# A nanobody against the helices and loops of a DUF6530 protein

The site on this bacterial DUF6530 family protein mixes nonpolar side chains with charged groups and exposed loop backbone. A binder must cover the oily surface while compensating any polar groups that it deprives of water.

Target sequence: MKIPRHLAHEPVVVLEDYDKIDGSNVNNSDAKGLSLGFAQYNKRDISAKVWRYSESGKKWSRQSEELPLNRVLDLALLILKTKLLLNGNFKESTLSQNDISLNIDFEGLKKVEEFKTIFKNYDSKYLNERIEDLKKVINQL

Starting nanobody (VHH): QLQLVESGGGLVQAGGSMRLSCAASRNIGGAVMGWHRQAPGKQRELVAKINFRKTYYADSVKGRFTISRDNTKNTVYLQMNSLKVEDTAVYYCAAFDVAENSRYWGQGTQVTVSS

Predicted complex (target, then binder):
């Protein structure tokens, strides 16, 4: 399914048929495409957008997500640093001056256990392949 | 398992300074480290913690106490300045190791501030 070309966000680089590769939602995803394009909120900026299609409404959803490029990369870094921390491979030398912290007190062991279990299961099924692809692309930069 | 051993406590005059140390039995790079204290008849309270790059202090000690860590020595410190009688307590080192999802406590060290 082709993403729209006449809406306020103007796509320039696109990944279509994203619903075919959308992790646990394959063939039941409303995320039809990804784009980089001119930002809806400021045409002088480039943004990333996830395009969601409402089958019931037969239209592109207002729930489509648009982010500045730095926030996309910063969220990806947050995921990768979390993986390192949970696996015991965390090096303090990888931290910048203002970086991650835990938002759970010393009393939160059960919640951290639940988070770790869910994260590791999702990682093995869906994230690991994407991380390997990121490594390949990053190594070419 | 992670073992924590506090040292540096003792008797000190009000207005004085003292430095507590907490030696860990292994690497603490993936842990949130903290100091708690328990005064007689009171509940244990968080005094300070070092949450990777972020430090946090209880209001009662802010500006007087400083937490730091030396990962090459697997040691956490609590520098206590301008001590008050109400700082009298047993001070406990605590660690939350994220990878192990486990919390550890030291045995405690007594700090007594006399007027």
């Amino acid at each position: 399914m082709k993403i729209p070309r006449h809406l306020a966000h103007e796509p320039v680089v696109v990944l279509e048929d994203y619903d075919k590769i959308d992790g646990s939602n394959v063939n039941n995803s409303d995320a039809k495409g990804l784009s980089l394009g001119f930002a809806q909120y400021n045409k002088r900026d480039i943004s990333a957008k996830v395009w969601r299609y409402s089958e019931s409404g037969k239209k592109w959803s207002r729930q489509s997500e648009e982010l500045p490029l730095n926030r996309v990369l910063d969220l990806a870094l947050l995921i990768l640093k979390t993986k390192l921390l949970l696996n015991g491979n965390f090096k303090e030398s990888t931290l910048s001056q203002n970086d991650i912290s835990l938002n759970i007190d010393f009393e939160g062991l059960k919640k951290v256990e639940e988070f770790k279990t869910i994260f590791k299961n999702y990682d093995s099924k869906y994230l690991n392949e994407r991380i390997e692809d990121l490594k390949k692309v990053i190594n070419q930069l | 398992q992670l073992q924590l051993v506090e040292s540096g406590g003792g008797l000190v005059q009000a207005g004085g300074s003292m430095r507590l140390s907490c030696a860990a039995s292994r690497n603490i790079g993936g842990a949130v480290m903290g100091w708690h204290r328990q005064a007689p008849g009171k509940q244990r309270e968080l005094v300070a913690k070092i949450n990777f790059r972020k430090t946090y202090y209880a209001d009662s000690v802010k500006g007087r106490f400083t937490i730091s860590r030396d990962n090459t020595k697997n040691t956490v410190y609590l520098q206590m300045n301008s001590l008050k009688v109400e700082d009298t307590a047993v001070y406990y080192c605590a660690a939350f190791d994220v990878a192990e999802n486990s919390r550890y406590w030291g045995q405690g060290t007594q700090v007594t501030v006399s007027s």

All structures and binding outcomes here are computed, and none is measured. Numbering is sequential along each chain rather than following an antibody scheme.

Initially, the binder's CDR2 lies against target L85, F90, L95 and L102, while CDR3 meets the target helix bearing L109, V112, E113 and K116. Framework and CDR residues gather around target F106. Each trial mutates the incumbent, the best binder so far, and its mutations are kept only if the variant takes over.

## CDR2, CDR3 and the nonpolar surface

Trial 1, N51→H/F96→Y, leaves predicted affinity about the same, so the incumbent stays. Histidine preserves the hydrogen bond to target L102's backbone and also reaches L85. Tyrosine exchanges target F106, L109 and V112 for E107 and G108, and binder K49 loses its salt bridge to target D105. Gains and losses may cancel.

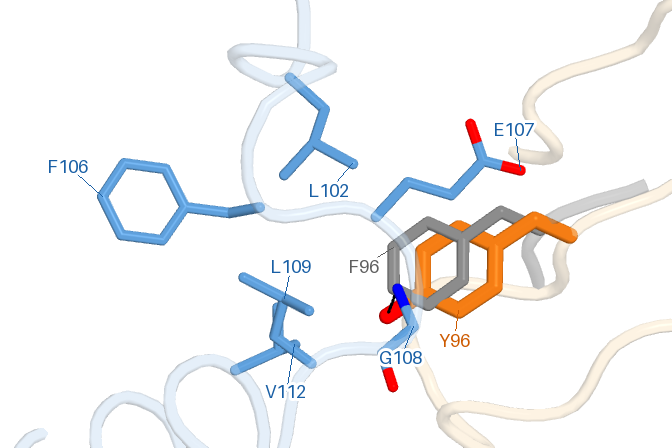
F96→Y near target L102, F106 and G108, with the old side chain gray, the new one orange and target residues blue. Here and below, any dashes link polar atoms that lie close in one sampled model; the text counts only contacts that most of the models share.

Trial 2, N101→R/S102→A, is expected to reduce affinity greatly. Binder N101 hydrogen-bonds to target L109's backbone and rests against V112 and E113, whereas binder S102 only grazes the target. The variant cannot be placed reliably. Arginine may be too long here, despite the nearby negative charge.

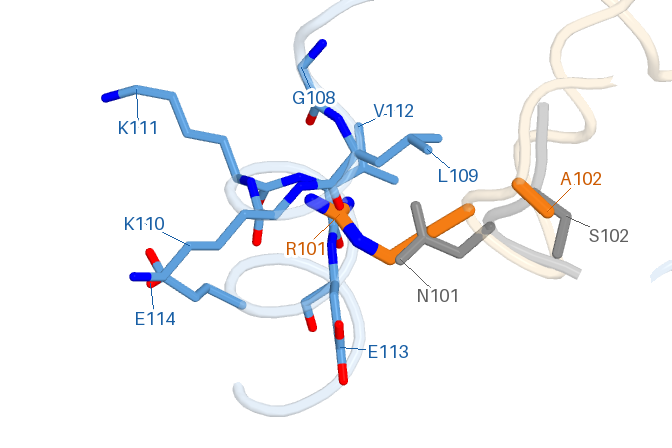
N101→R/S102→A overlaid on the earlier pose, beside target L109, V112 and E113.

With N51→D/F52→Y in trial 3, predicted affinity is lower. The original asparagine bonds to target L102's backbone, and the phenylalanine sits among target L85, F90 and L95. No dependable pose emerges, but burying a carboxylate or hydroxyl in these surroundings could be costly.

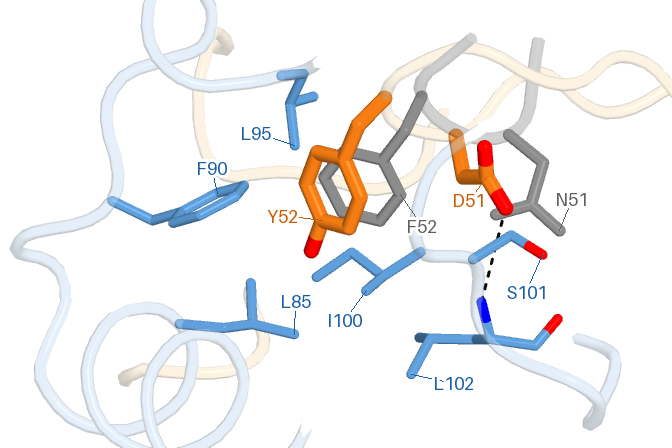
N51→D/F52→Y with target L85, F90, L95 and L102.

Trial 4 introduces K54→N/V98→I, and the modelled interface deteriorates. The lysine hydrogen-bonds to target N98, while the valine touches target L85 and L102. The new contacts are uncertain: asparagine might fall short of its partner, or isoleucine might crowd the leucines.

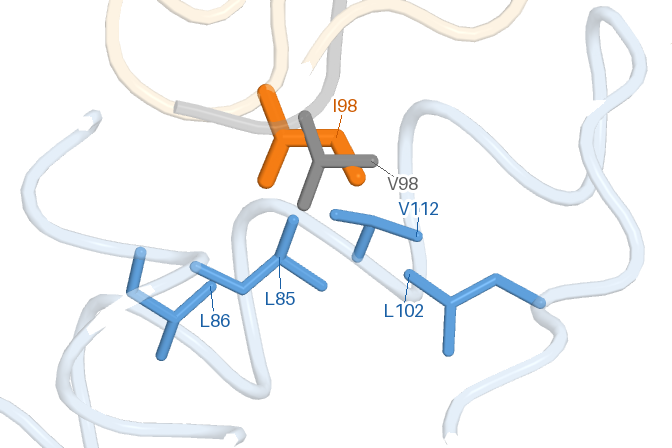
V98→I beside target L85, L86 and L102.

Trial 5, N51→H/N101→V/R103→L, is expected to enhance affinity and becomes the incumbent. Histidine again adds target L85. Valine and leucine give up hydrogen bonds to the target backbone, with valine lying against target L109, V112 and E113, and leucine against F106. Nonpolar packing may be worth more here than those bonds, although no single mutation can be credited.

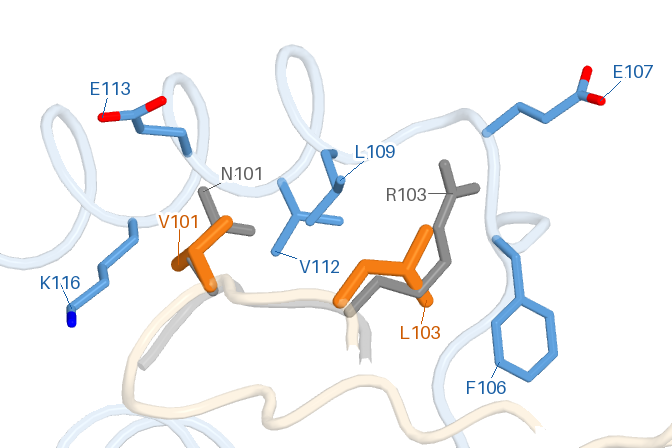
N101→V/R103→L with target F106, L109, V112 and E113.

## Around target F106 and the adjoining helix

In trial 6, Y56→E/V101→F/L103→E, predicted affinity is much lower. The tyrosine has no persistent target partner, but the valine covers the helix and the leucine covers target F106. The variant's position is unresolved. A bulky ring at the helix and a charge beside phenylalanine are both plausible liabilities.

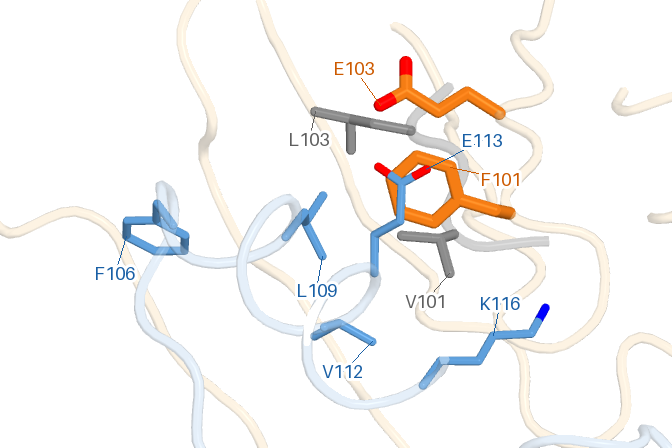
V101→F/L103→E near target F106, L109 and V112.

Trial 7, K49→R/F96→W/V101→D, is expected to reduce affinity. The binder shifts, and arginine replaces the salt bridge to target D105 with hydrogen bonds to the backbone of I104 and D105. Tryptophan stays on the helix but leaves target L102 and F106, while aspartate merely brushes K116. Binder V32 and H36 also lose target F106, suggesting that the new bonds do not repay the lost packing.

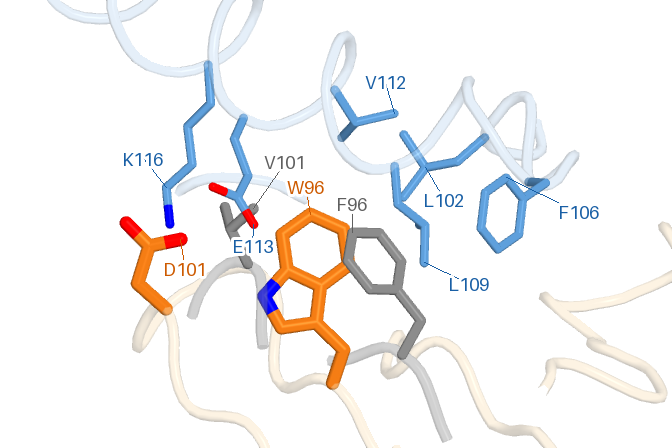
F96→W/V101→D with target L102, F106, L109 and K116.

Under G34→L/H51→Y/A99→M in trial 8, the modelled interface deteriorates sharply. In the incumbent, glycine just reaches target F106, histidine bonds to target L102, and alanine's backbone bonds to target K116. All the replacements are larger, so crowding is possible, but there is no trustworthy pose to confirm it.

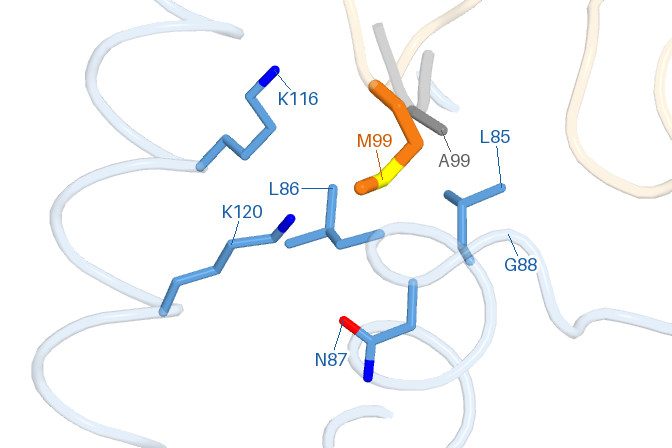
A99→M near target L85, L86 and K116.

Trial 9 makes F96→M/V101→P, and the modelled interface improves, giving a new incumbent. Methionine retains target F106, L109 and V112 but releases L102. Proline keeps target V112 and E113, trading L109 for K116. Flexible methionine may settle more easily than a ring, or proline may steady CDR3.

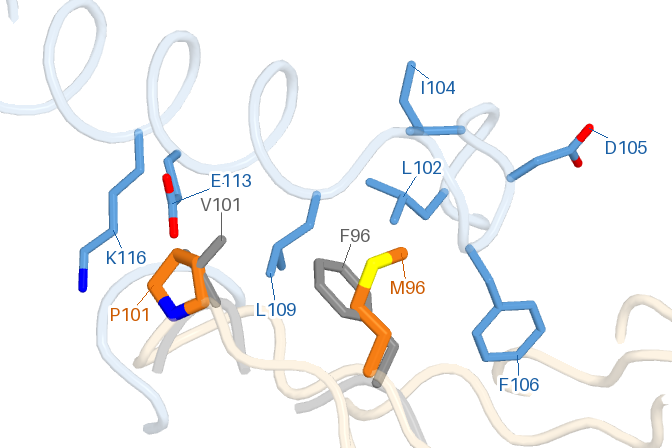
F96→M/V101→P with target F106, L109, E113 and K116.

Trial 10, A95→V/V98→G/S102→M, gives much lower predicted affinity. Binder V98 rests on target L85, whereas the alanine and serine make only glancing contact. The variant has no reliable placement. Glycine removes a packing side chain and may loosen the loop, while the larger replacements could distort it.

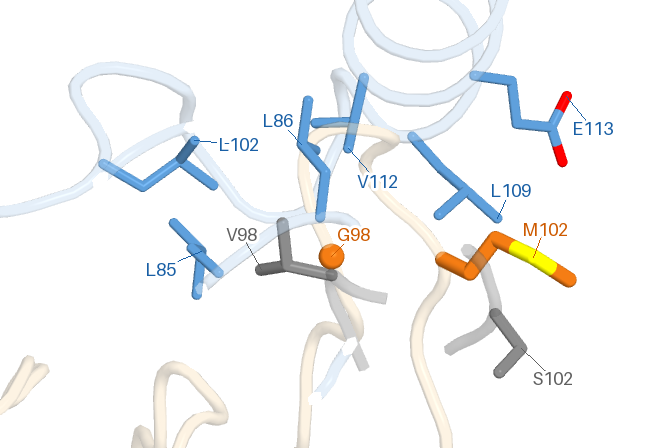
V98→G/S102→M overlaid on the earlier pose, near target L85, L102 and L109.

In trial 11, P101→V/S102→A/L103→W is expected to reduce affinity substantially. Valine exchanges target K116 for L109, and alanine, like serine, scarcely meets L109. Tryptophan keeps target F106, adding a hydrogen bond to its backbone and contact with L109. These contacts do not explain the decline.

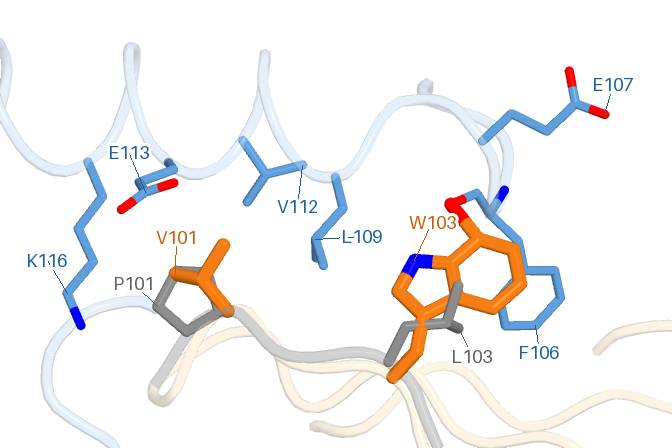
P101→V/L103→W beside target F106, L109 and V112.

## The target's F90 loop and the helix near K116

With G30→Q/R53→K/P101→V in trial 12, predicted affinity is higher, and the variant takes over. Where glycine only grazes target L85, glutamine lies against target G88 and F90 and hydrogen-bonds to their backbone. Lysine keeps target Q97 but loses L95, and valine adds target L109 to proline's contacts. The new CDR1 attachment is a plausible contributor, though it is not tested alone. Because P101→V also appears in trial 11, that decline more likely involves the accompanying mutations.

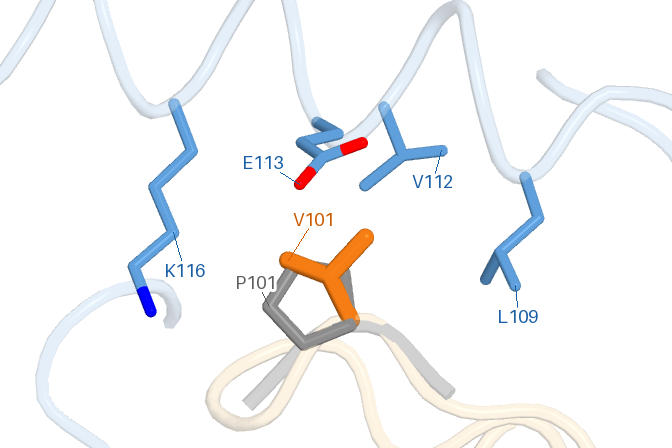
P101→V with target L109, V112, E113 and K116.

Trial 13 brings E100→D/V101→H, and the modelled interface deteriorates markedly. Either acid at binder position 100 only skims target K116. Histidine gains a hydrogen bond to that lysine but loses valine's contacts with target L109 and V112, and binder Q30 loses its bond to target G88. An exposed polar bond seems a poor substitute for nonpolar cover.

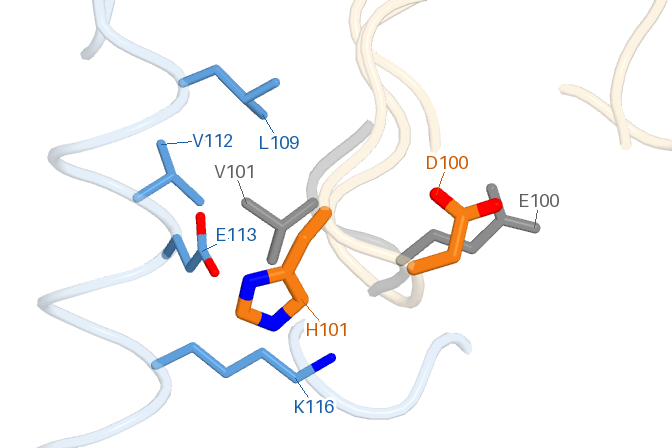
E100→D/V101→H beside target L109, V112, E113 and K116.

## The CDR2 patch and the surroundings of target F106

Trial 14, F52→M/E100→W/V101→E, is expected to reduce affinity steeply. Binder F52 spans target L85, F90, L95 and I100, while binder E100 is peripheral. Without a credible pose, the causes remain conjecture: methionine may fill the patch less well, and the glutamate replacing valine may repel target E113.

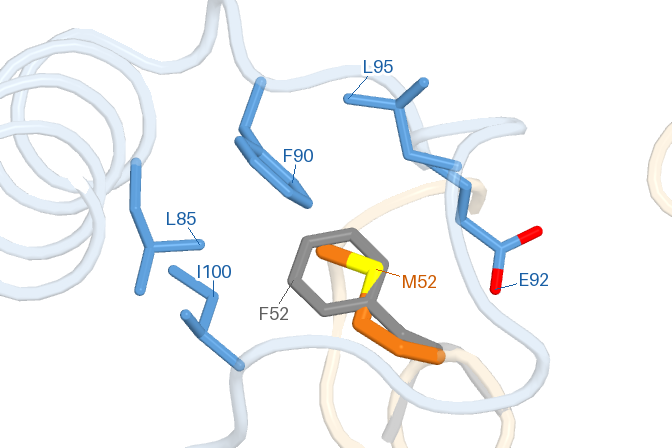
F52→M among target L85, F90, L95 and I100.

For trial 15, F52→W/A94→Y/L103→I, predicted affinity is far lower. The phenylalanine occupies that same patch, and the alanine and leucine both touch target F106. The new arrangement is uncertain, but the larger aromatic side chains may overfill their spaces.

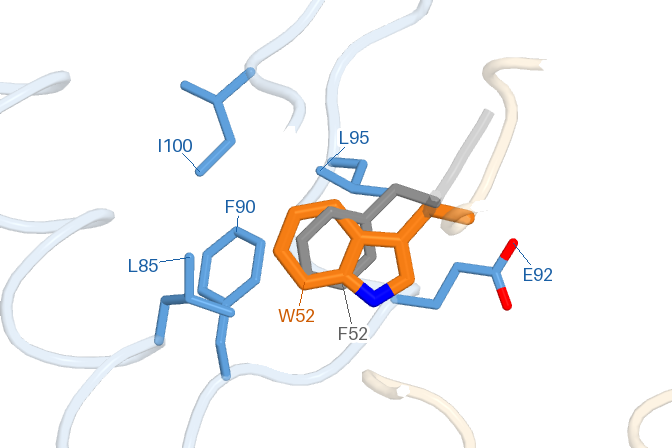
F52→W among target L85, F90, L95 and I100.

In trial 16, G34→H/H51→N/V101→P, the modelled interface deteriorates severely. The variant cannot be positioned with confidence. Asparagine beside target L102 and proline on the helix each occur in earlier incumbents, so suspicion falls on replacing glycine near target F106, although the combination could also matter.

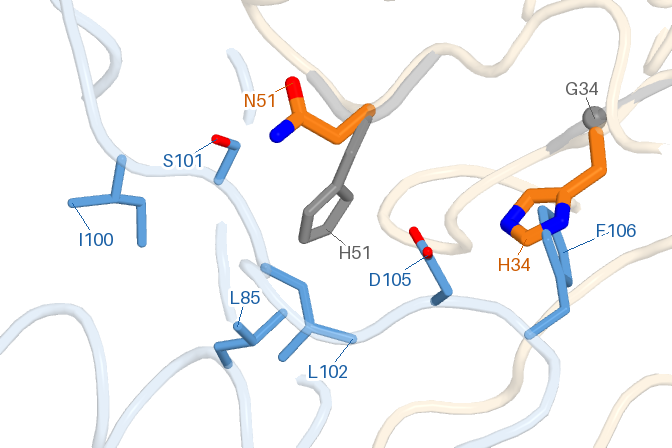
G34→H/H51→N overlaid on the earlier pose, near target L85, L102 and F106.

## The whole interface

The best design comes from trial 12 and carries G30→Q/N51→H/R53→K/F96→M/N101→V/R103→L relative to the start. Its predicted affinity is much higher than the starting nanobody's, and its interface is modelled with moderate confidence.

Final sequence: QLQLVESGGGLVQAGGSMRLSCAASRNIGQAVMGWHRQAPGKQRELVAKIHFKKTYYADSVKGRFTISRDNTKNTVYLQMNSLKVEDTAVYYCAAMDVAEVSLYWGQGTQVTVSS

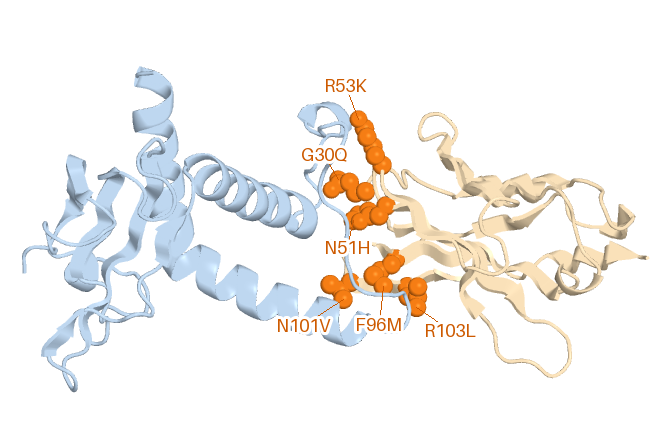
The final complex, with the target pale blue, the binder pale orange and side chains that differ from the start as orange spheres.

Since the mutations come in groups, preferences at individual positions are inferences. The predictions favor nonpolar side chains of modest size in CDR3: binder M96 and L103 against target F106, binder V98 against target L85, and valine or proline at binder position 101 on the helix. In CDR2 they favor keeping F52 on the patch formed by target L85, F90, L95 and I100.

The favored polar residues have specific partners. Binder Q30 bonds to the target's F90 loop, binder H51 to target L102's backbone, binder K49 to target D105, and binder K54 to target N98.

The predictions argue against bulky or charged residues at binder position 101, against replacing binder F52, and against enlarging binder G34 or A94 beside target F106. They also discourage giving up nonpolar packing merely to add a hydrogen bond.